# Substitutions in a nanobody against a DUF7673 protein

A surface that mixes aromatic rings with charged and polar groups poses a chemical problem: a binder must cover the rings without leaving buried polar atoms unpaired. The site examined here, on a DUF7673 domain-containing protein from Thioalkalivibrio, presented this mixture across helices and loops. All structures and binding effects came from computation rather than experiment.

Target sequence: MPRIATVDADQALDRLLDVALNHSGQARSVRRVLLACYNAPEWPLDLSDLRGLDPDLQASALTAIGLFMEGSDLYKHRPEAPWQAIWDLACQETEDGDRTR

Starting nanobody (VHH): QLQLQESGPGLVKPSETLSLTCTVSGGSITSSRGGWGWIRQPPGKGLEWIGHIVSSLRAYYEPSLENRVTISVDTSKNQFSLKLSSVTAADTAVYYCARQRGFRTFDHRGQGTLVTVSS

Numbering is sequential along each chain and follows no antibody scheme. Target residues are labelled as such; all others belong to the binder. Each design was built on, and compared with, the best design so far, called the template.

## 1. R33Y and Y60H

Together, R33Y and Y60H greatly weakened predicted affinity. In the template, Y60 in CDR2 lay against target Y38, D73 and Y75 and hydrogen-bonded to the target Y38 backbone, whereas R33 in CDR1 only grazed target E42. The design could not be placed reliably. Losing the tyrosine's packing seemed the likelier cause, although neither substitution was isolated.

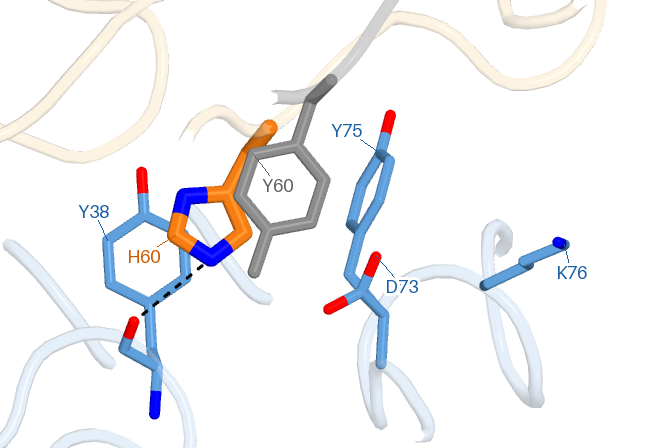
Y60H beside target Y38, D73, Y75 and K76, with the old side chain gray, the new one orange and target residues blue. Here and below, any dashes link polar atoms that lie close in one sampled model; the text follows the consensus of the predictions, so the two can differ.

## 2. G102V and F103V

With G102V and F103V in CDR3, the modelled hold loosened sharply. F103 had nestled among target L35, Y38, Y75, W83 and W87, with a backbone hydrogen bond to target Q84, while the G102 backbone bonded to target Y38. No dependable complex emerged. Valine may have been too small to replace the ring, too bulky to replace glycine, or both.

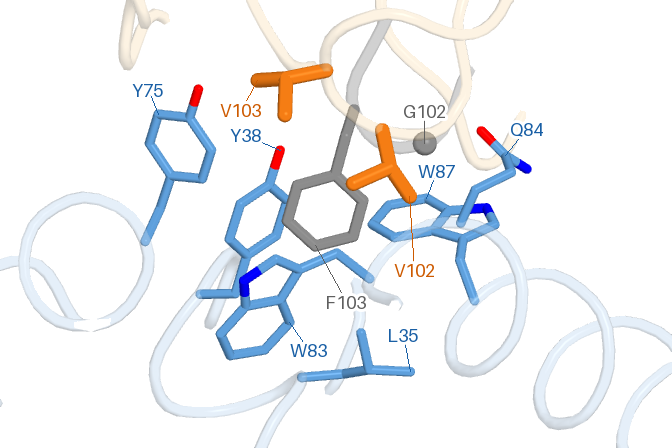
G102V and F103V with target L35, Y38, Y75, W83, Q84 and W87.

## 3. S55F

The S55F design was predicted to be strongly detrimental. S55 in CDR2 had only brushed target N39 and P41, yet phenylalanine left the binding arrangement uncertain. A large ring probably did not fit here, so light contact need not mean spare room.

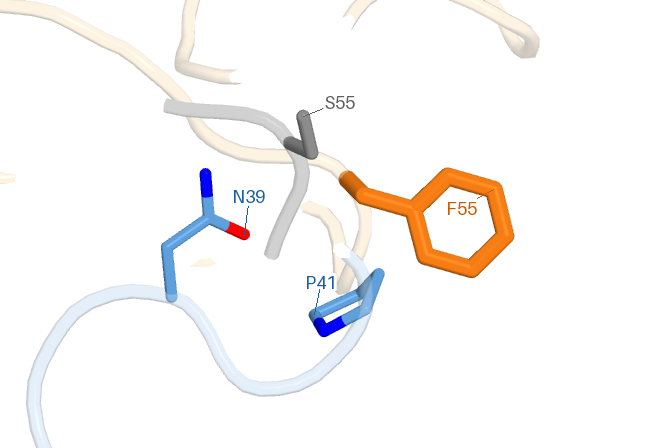
S55F near target N39 and P41.

## 4. S56V and F103L

S56V with F103L greatly reduced computed affinity. S56 in CDR2 had rested on target P41 and hydrogen-bonded through its backbone to target N39. The new contacts could not be established. Leucine may have filled the aromatic pocket less well than the flat F103 ring, or branched valine may have disturbed CDR2.

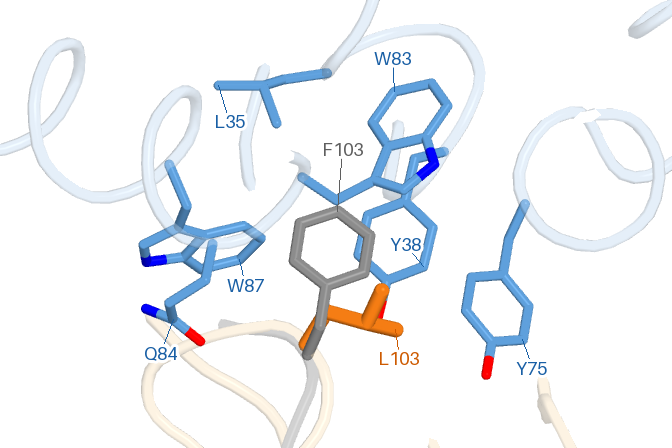
F103L among target L35, Y38, Y75, W83, Q84 and W87.

## 5. R33T and G34Y

With R33T and G34Y present, the predicted hold stayed about the same, and neither was kept. T33 grazed target E42 as arginine had. The backbone hydrogen bond from G34 to target E42 disappeared, Y34 found no lasting partner, and F103 lost contact with target L35. This stretch of CDR1 appeared tolerant of change.

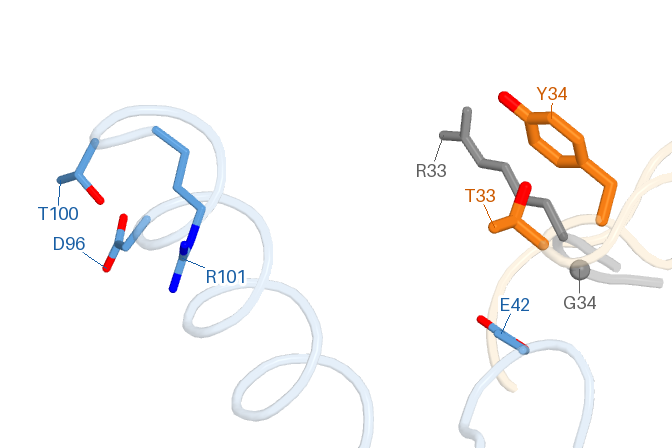
R33T and G34Y with the target's E42, D96, T100 and R101.

## 6. S32D and H52I

The computed verdict on S32D with H52I was strongly unfavorable. S32 in CDR1 had touched target P41, and H52 in CDR2 had hydrogen-bonded to target Y38. No reliable pose remained. Isoleucine's side chain could not supply that bond, and aspartate may have been repelled by target E42; the two effects were not separated.

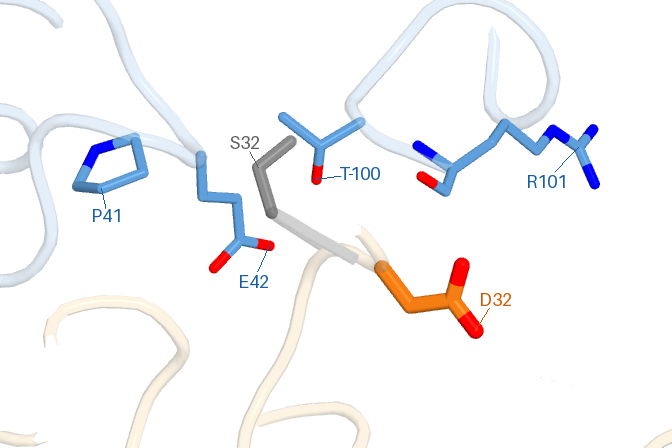
S32D, laid onto the template's pose, with the target's P41, E42, T100 and R101.

## 7. Y60V

Y60V alone severely weakened predicted affinity. It removed both the ring that covered target Y38, D73 and Y75 and the hydroxyl available for hydrogen bonding, and the binder's placement became uncertain. A short, branched side chain presumably could not span this patch.

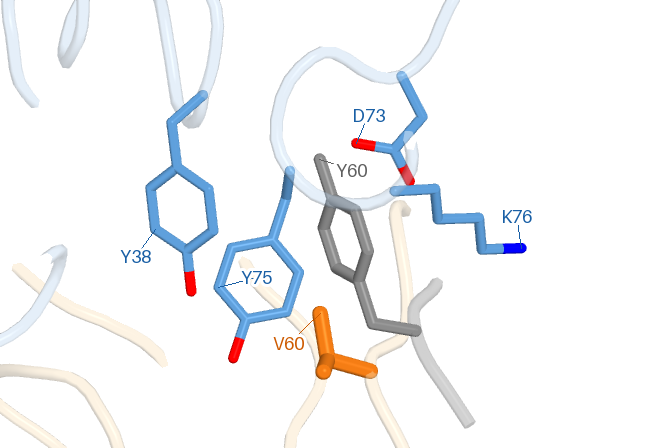
Y60V beside target Y38, D73, Y75 and K76.

## 8. Y60F and T105R

With Y60F and T105R, the modelled hold tightened, and this design became the template. F60 lost the hydrogen bond but still covered target Y38, D73 and Y75, suggesting that the ring was what valine had lacked. In CDR3, T105 had scarcely reached target Q84, whereas the longer, cationic R105 lay against it and formed a salt bridge with target D88. R58 also gained a hydrogen bond to the target C37 backbone. The new charge pair was a plausible source of the gain, but was not tested alone.

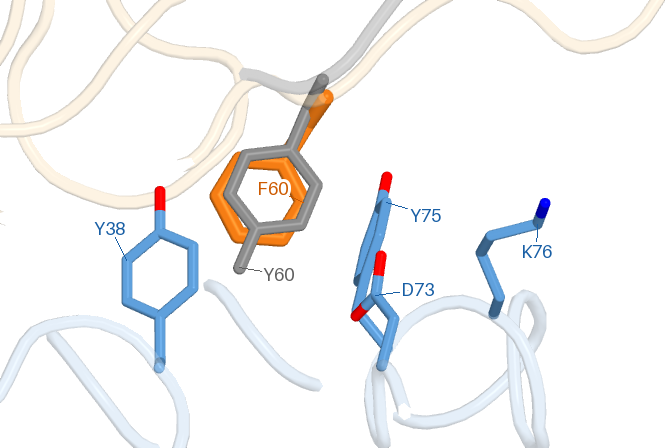
Y60F beside target Y38, D73, Y75 and K76.

## 9. S32N

S32N was computed to be of little consequence and was not retained. Asparagine rested on target P41 as serine had, so exchanging these small polar side chains apparently offered nothing new.

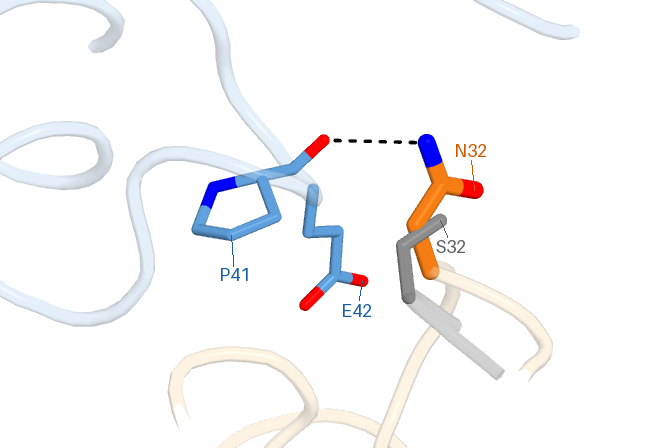
S32N near target P41 and E42.

## 10. V54S and F103Y

V54S with F103Y sharply lowered expected affinity. V54 in CDR2 had sat against target Y38 and N39, and the design yielded no trustworthy complex. Serine may have given up that nonpolar contact, while tyrosine may have pushed a hydroxyl into the largely hydrophobic pocket around F103. Either could have accounted for the loss.

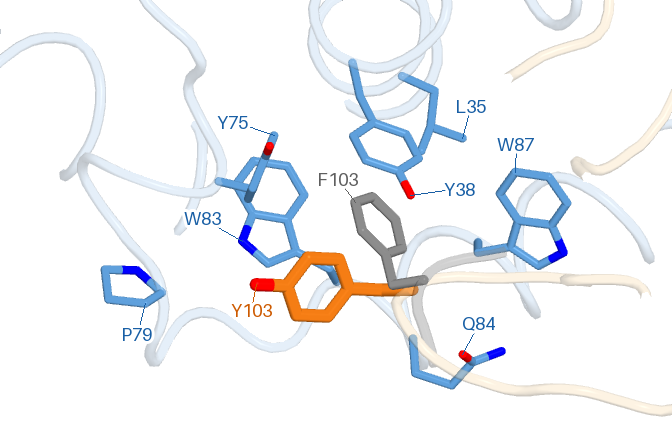
F103Y among target L35, Y38, Y75, P79, W83, Q84 and W87.

## 11. S32P

Once S32P was present, the predicted hold tightened, and proline joined the template. P32 lay against target P41, as serine and asparagine had, so the contacts did not explain the gain. Proline's restricted backbone may have steadied CDR1 in a suitable shape.

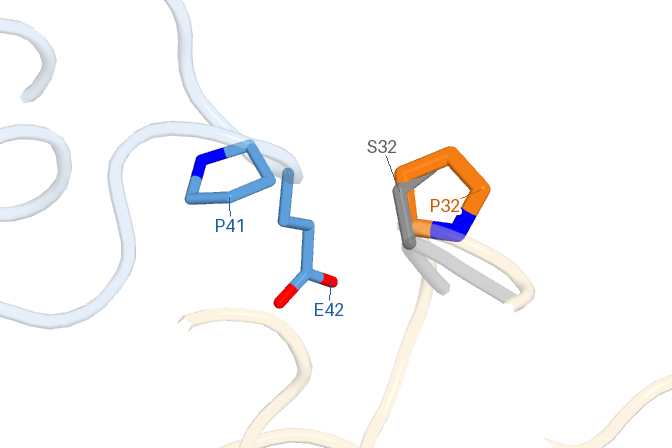
S32P near target P41 and E42.

## 12. T30S and Q100V

The combination of T30S and Q100V was predicted to be beneficial, and both were carried forward. Neither position 30 in CDR1 nor position 100 in CDR3 made persistent contact with the target, before or after. An indirect effect on loop shape was possible, but could not be assigned to either substitution.

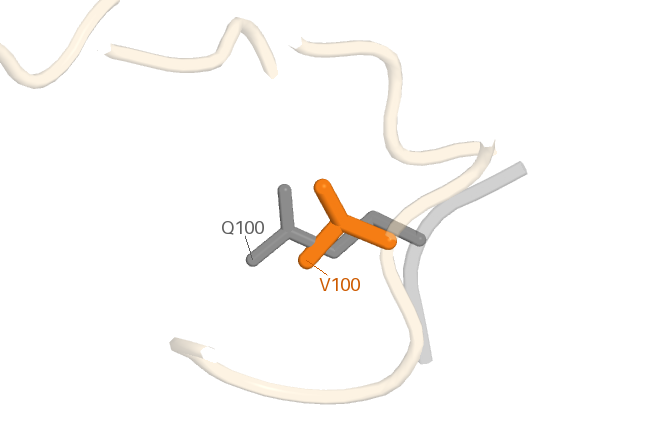
Q100V, with no target residue close enough to be drawn.

## 13. R58L

R58L weakened computed affinity and was not kept. In this template, R58 in CDR2 lay against target D73, formed a salt bridge with it and hydrogen-bonded to the target G71 backbone. Leucine merely skimmed target C37, Y38 and F68. A new backbone hydrogen bond between P32 and target E42 apparently did not make up for the lost polar contacts.

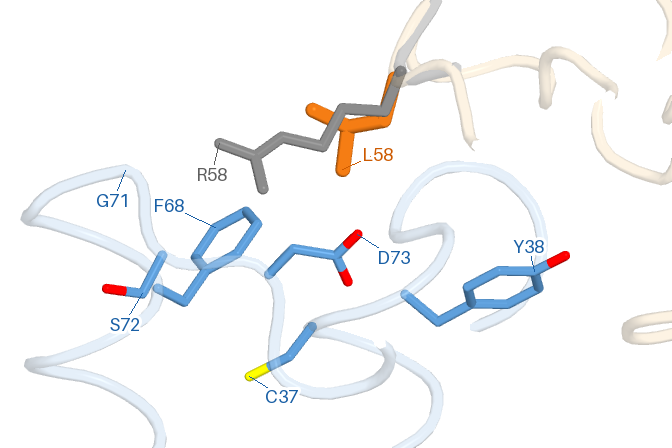
R58L with target C37, Y38, F68, G71, S72 and D73.

## 14. S55G and R105G

With S55G and R105G, the modelled hold loosened greatly. S55 by now hydrogen-bonded to target N39, and G55 did so through its backbone. G105 made a backbone hydrogen bond to target Q84, but arginine's packing there and its salt bridge with target D88 were gone. Elsewhere, the P32 backbone bonded to target N39, and R58 traded its bond to target G71 for contact with target F68. Lost charge pairing and more flexible loops may both have contributed.

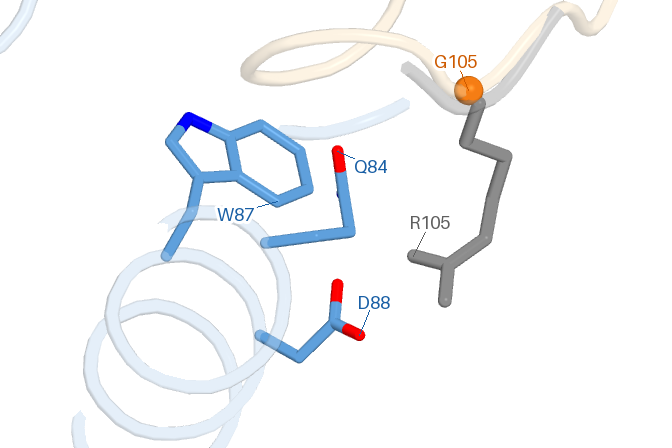
R105G beside target Q84, W87 and D88.

## 15. P32N and S55Q

The prediction for P32N with S55Q was strongly detrimental. N32 lost steady contact with target P41, while Q55 leaned on that proline and gave up the hydrogen bond to target N39. R58 again shifted from target G71 to target F68. Because asparagine had earlier matched serine, removing proline probably explained part of the loss; the longer glutamine may have added crowding.

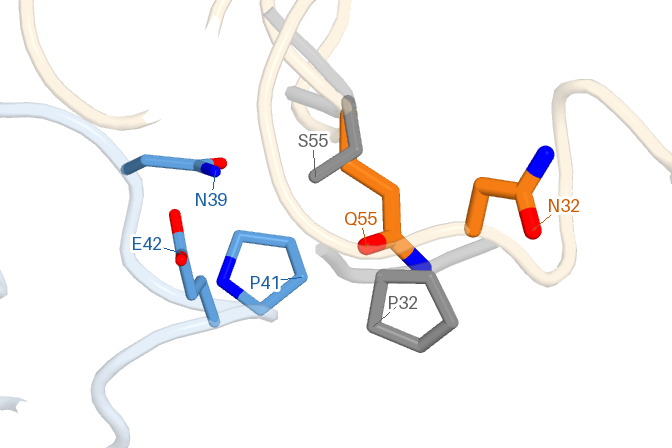
P32N and S55Q near target N39, P41 and E42.

## 16. R101K and R105T

R101K with R105T reduced predicted affinity, leaving the template unchanged. K101 in CDR3 preserved the backbone hydrogen bond to target Q84 and the contact with target W87. T105, however, only grazed target Q84 and lacked the salt bridge with target D88, and R104 lost its hydrogen bond to target Y75. The contacts pointed toward position 105, without excluding a cost from lysine.

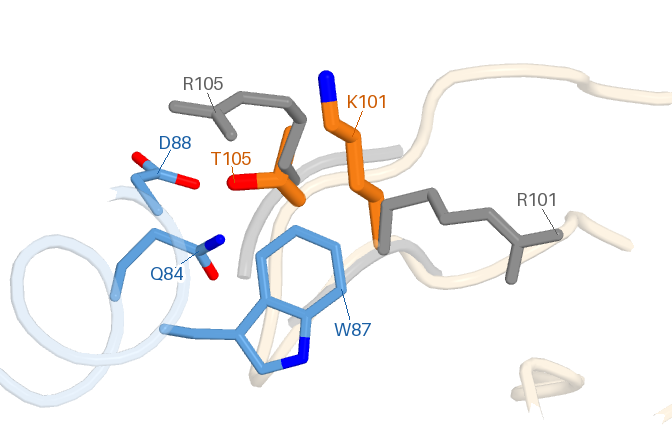
R101K and R105T beside target Q84, W87 and D88.

## Final design and site preferences

Design 12 was the best overall, carrying T30S, S32P, Y60F, Q100V and T105R. It was predicted to bind far better than the starting nanobody, with a confidently modelled interface.

Final sequence: QLQLQESGPGLVKPSETLSLTCTVSGGSISSPRGGWGWIRQPPGKGLEWIGHIVSSLRAFYEPSLENRVTISVDTSKNQFSLKLSSVTAADTAVYYCARVRGFRRFDHRGQGTLVTVSS

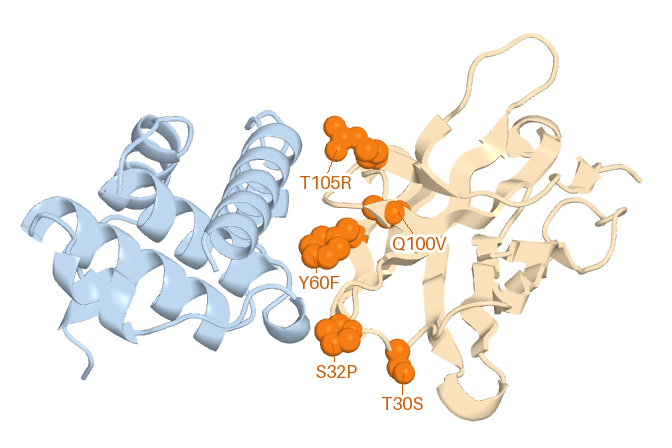
The final complex, with the target pale blue, the binder pale orange and side chains that differ from the start as orange spheres.

The predictions favored an aromatic core: phenylalanine at 103 among target L35, Y38, Y75, W83 and W87, and a six-membered ring at 60, whose hydroxyl appeared dispensable. H52, V54, S56 and G102 surrounded target Y38 and N39 with compact packing and hydrogen bonds. Like F103, these four were changed only in pairs, so their individual requirements remained inferences.

Around that core, the favored design met target charges with opposite ones: R58 with target D73, R105 with target D88, framework E66 with target K76, and the more replaceable R33 with target E42. R101 lay against target W87, and R104 hydrogen-bonded to target Y75. Near target P41 and N39, the predictions preferred proline at 32 and a small serine at 55. They argued against bulk at 55, against losing the ring at 60 or the arginines at 58 and 105, and against replacing F103, even with leucine or tyrosine.